Target, single-stranded DNA-binding protein from Moraxella (possibly one domain of it): MKMLVESINRVKRSGKSKNGNDYTIDVTEVVVKVPYDNADGFGSKFITYPYGKSDNFEKLQTLRGKLPIELDIELGSELNQYSQPVTVVNDIKLPTVKTA

Starting design, a 72-residue minibinder: SEKELEKELKEIRKEMKEDVRELYKEKGMSPQKLLDYFHEKYKLGENAKAKYVTLSQMIDVFEKVIDEVEDE

Co-folded model of the target and the binder:
Amino acid sequence: MKMLVESINRVKRSGKSKNGNDYTIDVTEVVVKVPYDNADGFGSKFITYPYGKSDNFEKLQTLRGKLPIELDIELGSELNQYSQPVTVVNDIKLPTVKTA
Amino acid sequence: SEKELEKELKEIRKEMKEDVRELYKEKGMSPQKLLDYFHEKYKLGENAKAKYVTLSQMIDVFEKVIDEVEDE
């Protein structure tokens, strides 16, 4: 579906607290702007969808400096590590760049 | 703006520190589960308190807060 992509973000970090407790995060996130107009409010909302791991950020580097733009996004549903449903980006169809 | 970002970071830091004391120090939640909790809580654009804060900035605050609480 076509969605207005506002920003694309990545994080790949791991750390250890002073007491040696480990943590890690590895994600690419796509932020979209969704219009809404109803009896109780109107304007836009931002929604953040995970798009795999930080490696997927490299696939989107050609969009640098071109946001916000409309992109064709395939959304899906996955379970996180806590068995909770989350909406994710399965695929992003990039526009054809007119340069070789 | 930069002023609004600083205000959001201060608010997030205060709120996060209270949660870390409760969930991490008192209840023994793992740092990984705690990070995932804050990741969901402070999603950009979906939470009014995280309007200007990036995920990387939230993690910076998380790392500082968990270390501070461990020192208490």

The site is a stretch of the target's strands and neighboring loops. It offers nonpolar surface at V11, Y23 and I25, positive charge at R13 and K18, and exposed backbone at T24 and T48. The binder meets it with helix 2, helix 3 and the loop between them, and helix 2 also reaches the target loop carrying Q81 and Y82. Every structure and outcome here is computed, with no measured affinity behind it. Each candidate is made from the running best and compared with it, beginning with the starting design.

The first candidate, G45Y/I66H, has lower predicted affinity. In the binder's loop, G45 grazes target F46, whereas tyrosine finds no lasting partner. Position 66, on helix 3, only brushes target S17 either way. Binder N47 gains a hydrogen bond to the backbone of target F46, but binder L44 and E46 lose theirs to the backbone of target T48. Glycine's flexibility may suit this loop, though the two changes cannot be separated.

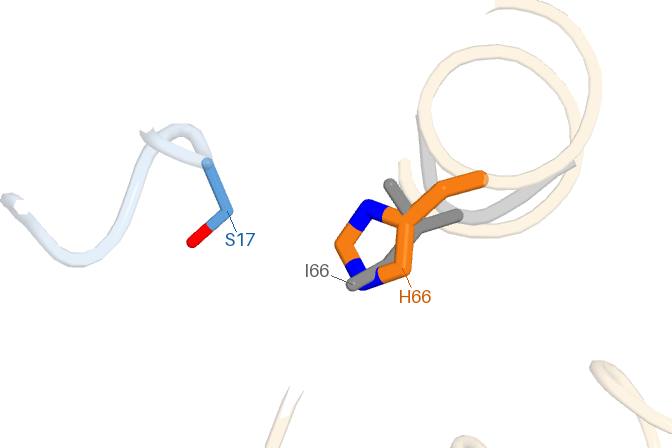
I66H near target S17, with the old side chain in gray, the new one in orange and target residues in blue. Only one of the repeated predictions is pictured each time, with dashes for its possible hydrogen bonds; the description keeps to bonds found in a majority of the models.

With L55I/F62I, predicted binding is much weaker. Both positions are on helix 3, where L55 lies against target V11 and I25, and F62 against target Y23. The candidate cannot be placed on the target reliably, so its contacts are unknown. Isoleucine is still hydrophobic, but it branches close to the backbone and has no ring, suggesting that shape matters at one or both positions.

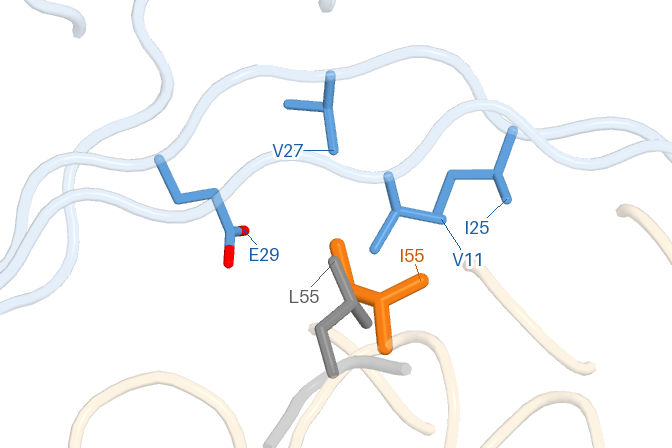
L55I with target V11, I25, V27 and E29, the variant laid onto the earlier design's pose.

K33L/D60H leaves predicted affinity about the same. On helix 2, leucine rests against target Y82 as lysine did. On helix 3, histidine gives up the salt bridge from D60 to target R13. That bridge appears dispensable, perhaps because binder E63 also pairs with the arginine.

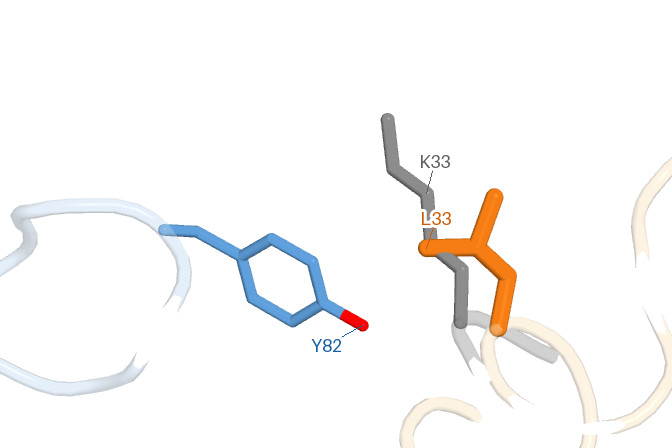
K33L beside target Y82.

Y24H/Q32K is predicted to impair binding severely, and no dependable model of the complex emerges. Binder Y24, on helix 1, has only glancing contact with target S17 and N21. Binder Q32, on helix 2, leans on target Y23 and hydrogen-bonds to the backbone of target T24. Lysine may be a poor substitute for that neutral amide, or histidine may disturb the binder's own packing.

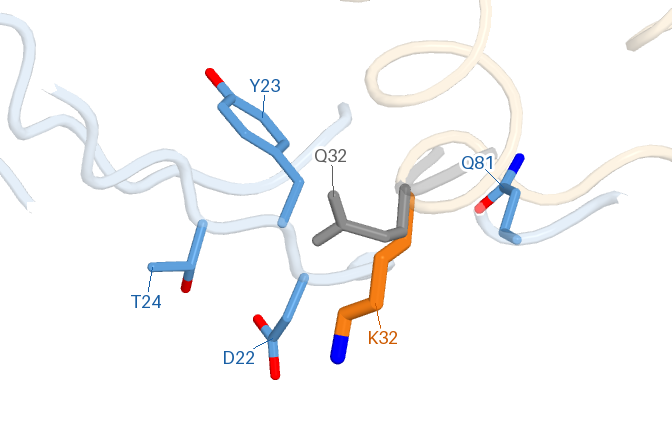
Q32K with target D22, Y23, T24 and Q81.

D36E/E63H is computed to be unfavorable. Binder D36, on helix 2, hydrogen-bonds to target Q81 and Y82, while the longer glutamate merely skims Q81. On helix 3, H63 retains a hydrogen bond to target Y23 but loses the packing against that ring and the salt bridge to target R13. Either the extra length or the missing charge could be responsible.

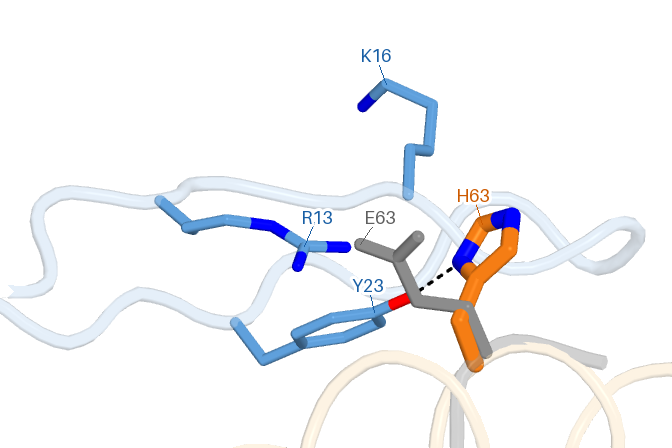
E63H with target R13, K16 and Y23.

Q32N, on its own, gives weaker predicted binding. The shorter amide still touches target Y23 and bonds to the backbone of target T24, while binder H39 slips off target I25. Shortening the side chain may shift helix 2 in this setting, but the local contacts offer little explanation.

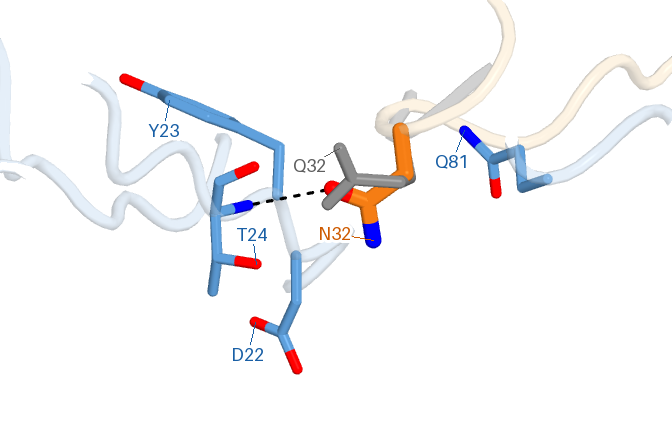
Q32N with target D22, Y23, T24 and Q81.

For E70L, predicted affinity is essentially unchanged. Near the end of helix 3, glutamate hydrogen-bonds to target S17 and to the backbone of target K18 and N19. Leucine keeps only the packing against N19, and binder I59 picks up target Y23. Hydrogen bonds at an exposed rim often contribute little, since water can satisfy the same groups.

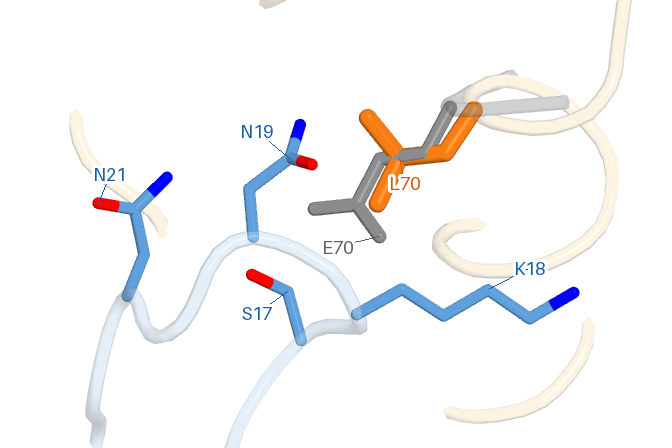
E70L with target S17, K18, N19 and N21.

K33D/F62D is computed to be strongly unfavorable, leaving the binder's placement uncertain. Aspartates replace the residues that lie against target Y82 and Y23, respectively. Position 33 has already tolerated leucine, so suspicion falls more on position 62, where a small charged group would be costly to bury in place of a ring. Neither change is tested alone.

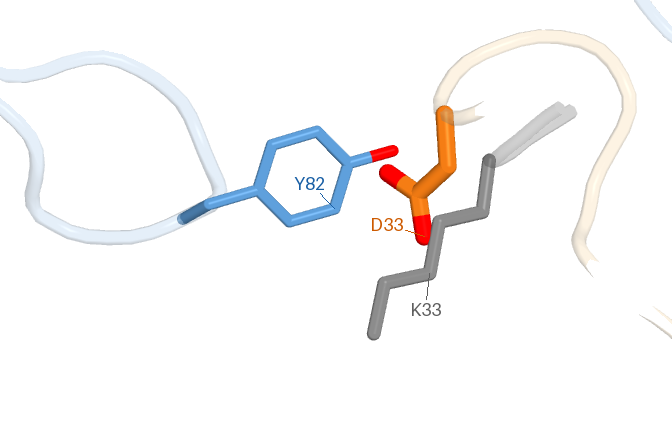
K33D near target Y82, the variant laid onto the earlier design's pose.

With E40Q/S56N, predicted affinity is much higher, and this candidate becomes the running best. Binder E40, on helix 2, has no stable partner, but glutamine settles against target V86, plausibly because a neutral amide is easier than a charge to hold beside a nonpolar group. On helix 3, N56 bonds to target R13 through both backbone and side chain, as serine did.

The surroundings shift too. Binder H39 reaches target V27, binder L44 trades its backbone bond to target T48 for packing, and binder G45 forms a backbone-to-backbone hydrogen bond with T48. Binder D36 lets go of target Y82. The gain may come from this reseating of helix 2 and the loop, and the credit belongs to the pair of changes.

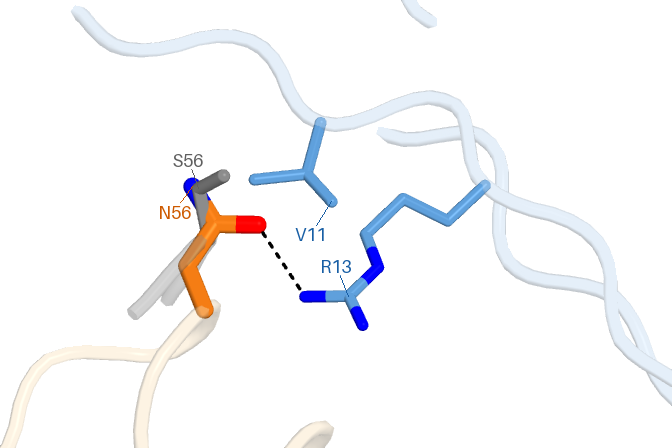
S56N with target V11 and R13.

L44K is predicted to impair binding. In the binder's loop, leucine nestles against target T48 and P50, whereas lysine holds T48 only through a backbone hydrogen bond. The G45 bond to T48 disappears, as does the contact between binder H39 and target V27. A compact nonpolar side chain seems to seat this loop better than a flexible, charged one.

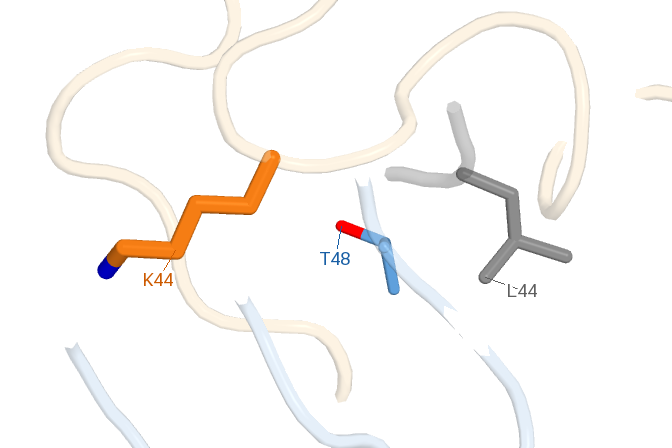
L44K at target T48, with the old binder laid onto the new pose.

L55V/E63P lowers predicted affinity sharply, and no trustworthy binding arrangement is found. Valine shortens the side chain that reaches target V11 and I25. Proline removes the charge paired with target R13 and, lacking a backbone NH, is likely to distort helix 3. Either could account for the result.

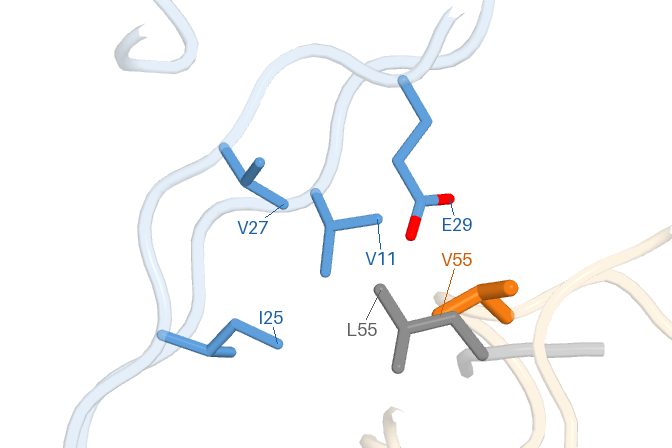
L55V with target V11, I25, V27 and E29.

I66Y/E70H makes little difference to predicted binding. In the running best, binder I66 rests on target S17, while tyrosine only grazes target D22. H70 loses glutamate's hydrogen bonds and keeps a faint contact with target N19. The far end of helix 3 again looks permissive.

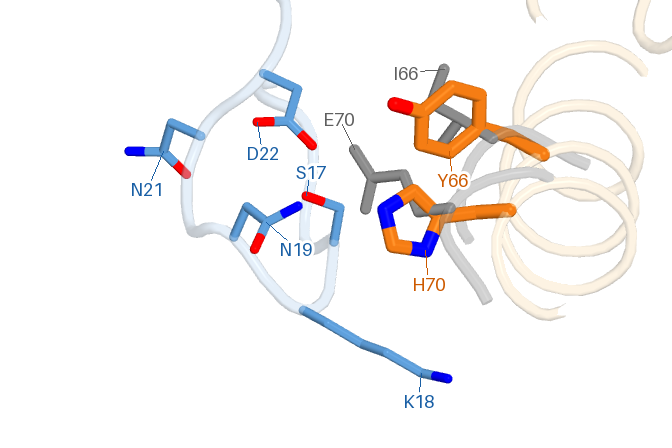
E70H and I66Y with target S17, K18, N19, N21 and D22.

Predicted binding is weaker with I59Y. On helix 3, isoleucine sits against target R13 and I25. Tyrosine keeps these, adds target S14 and Y23, and hydrogen-bonds to the backbone of target S14 and G15. Farther away, however, binder H39 leaves target V27, and the L44 packing and G45 bond at target T48 are lost. The larger ring may tilt the binder, so that a richer local interface comes at the expense of the overall fit.

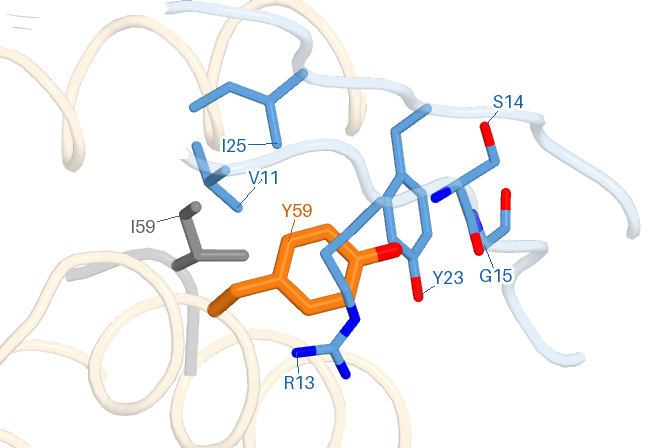
I59Y with target V11, R13, S14, G15, Y23 and I25.

D71G is computed to be roughly neutral. Glycine removes both the packing and the salt bridge between the end of helix 3 and target K18. Helix ends tend to fray, and an exposed ion pair there probably adds little.

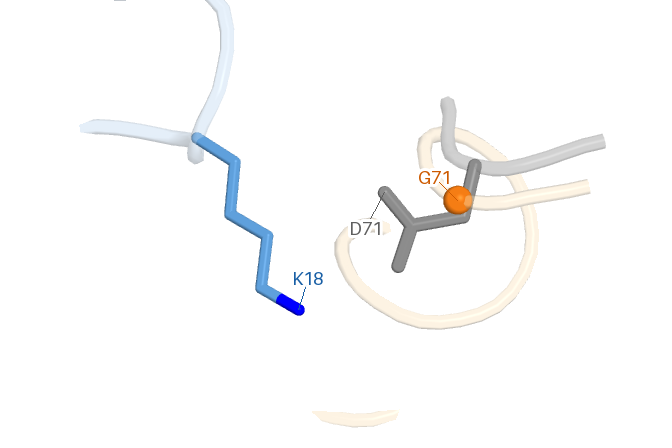
D71G near target K18.

For L44F/D71S, predicted affinity is far lower. The phenylalanine in the loop keeps target T48 and P50 and also reaches target E29, while S71 scarcely meets target K18. Elsewhere, binder Q40 gains a bond to target N80 and binder L55 touches target E29, but binder L35 loses target I25. Since glycine is tolerated at 71, F44 is the likelier cause, perhaps because its bulk pushes helix 2 off the nonpolar patch.

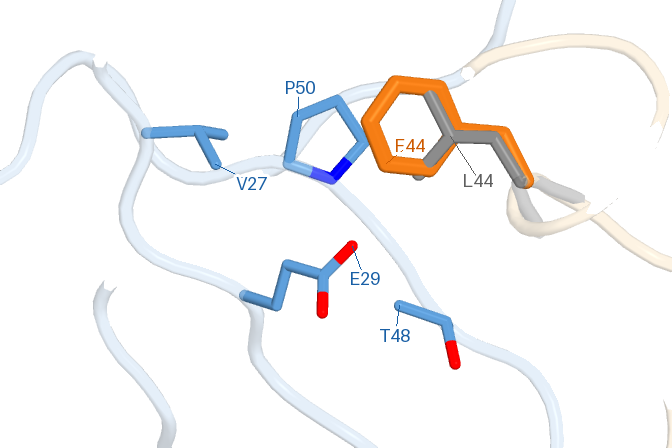
L44F with target V27, E29, T48 and P50.

P31R/D67S is computed to be unfavorable. At the start of helix 2, proline touches target N21, and arginine extends that contact to target S17 and Y23. On helix 3, serine loses the packing and hydrogen bond that D67 makes with target K18. Once more, binder H39 parts from target V27, and the L44 packing and G45 bond at target T48 vanish. Either change might unsettle the fit.

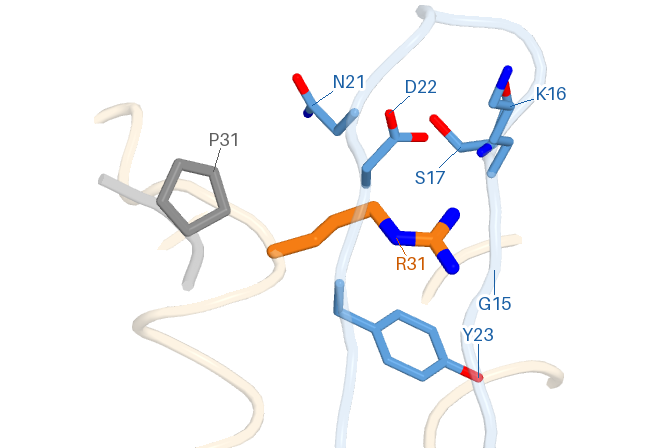
P31R with target G15, K16, S17, N21, D22 and Y23.

Q32N, now made alongside Q40 and N56, is predicted to improve binding and becomes the running best. Asparagine keeps the hydrogen bond to the backbone of target T24 while giving up glutamine's packing against target Y23 and T24, and binder K33 comes to rest on target Q81. The same change is unfavorable in the starting design. The contacts do not fully explain the reversal, but the preferred length of this amide may depend on how helix 2 is seated.

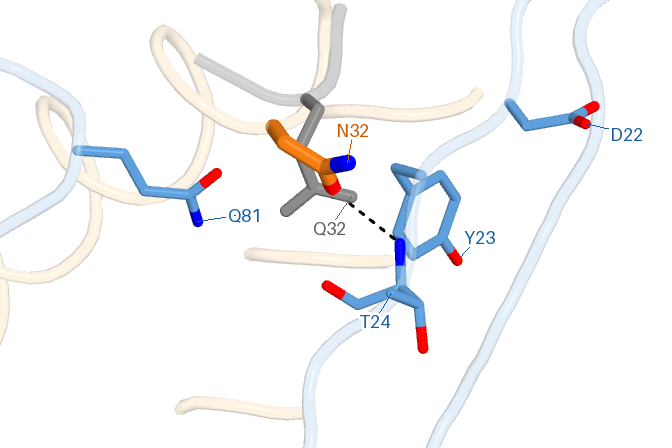
Q32N with target D22, Y23, T24 and Q81.

With E70D, predicted affinity holds about level. The shorter acid hydrogen-bonds to target N19 but no longer reaches target S17 or K18. Like leucine and histidine, it suggests that position 70 asks little of its side chain.

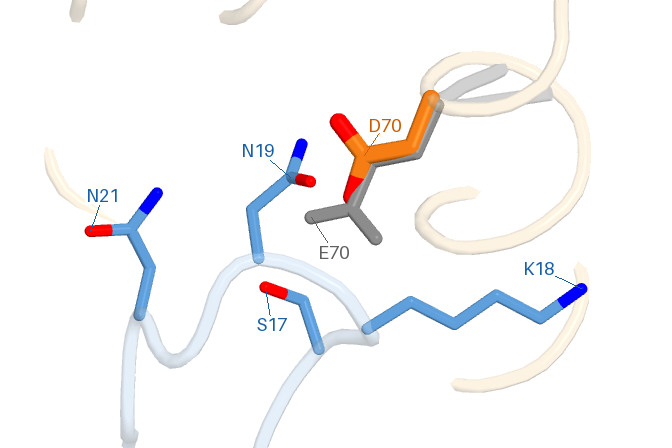
E70D with target S17, K18, N19 and N21.

The best design overall carries Q32N/E40Q/S56N. Its predicted binding is much stronger than that of the starting design, and its interface is modelled with confidence.

Final design: SEKELEKELKEIRKEMKEDVRELYKEKGMSPNKLLDYFHQKYKLGENAKAKYVTLNQMIDVFEKVIDEVEDE

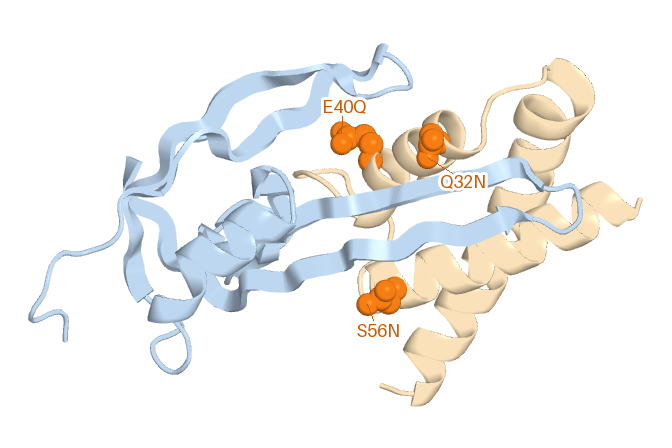
The final complex, with the target in pale blue, the binder in pale orange and side chains that differ from the start as orange spheres.

The predictions favor a binder that covers target V11, Y23 and I25 with closely fitted nonpolar side chains: leucine at binder positions 35 and 55, isoleucine at 59 and phenylalanine at 62. They also favor H39 against target V27 and a loop seated at target T48 and P50, with leucine at 44 and glycine at 45. Around this core, the preferred polar groups are Q40 near target V86 together with N56 at target R13, and, in their company, N32 at the backbone of target T24. Binder D36 at target Q81 and E63 at target R13 are worth keeping, although the evidence for them, as for positions 45, 55 and 62, comes from paired changes.

The predictions leave more freedom at binder positions 70 and 71, and probably at 33, 60 and 66. They argue against a bulky ring at 59 or 44, lysine at 44, aspartate in place of F62 and proline within helix 3. Above all, they disfavor adding local contacts at the cost of how helix 2 and the loop sit on the target.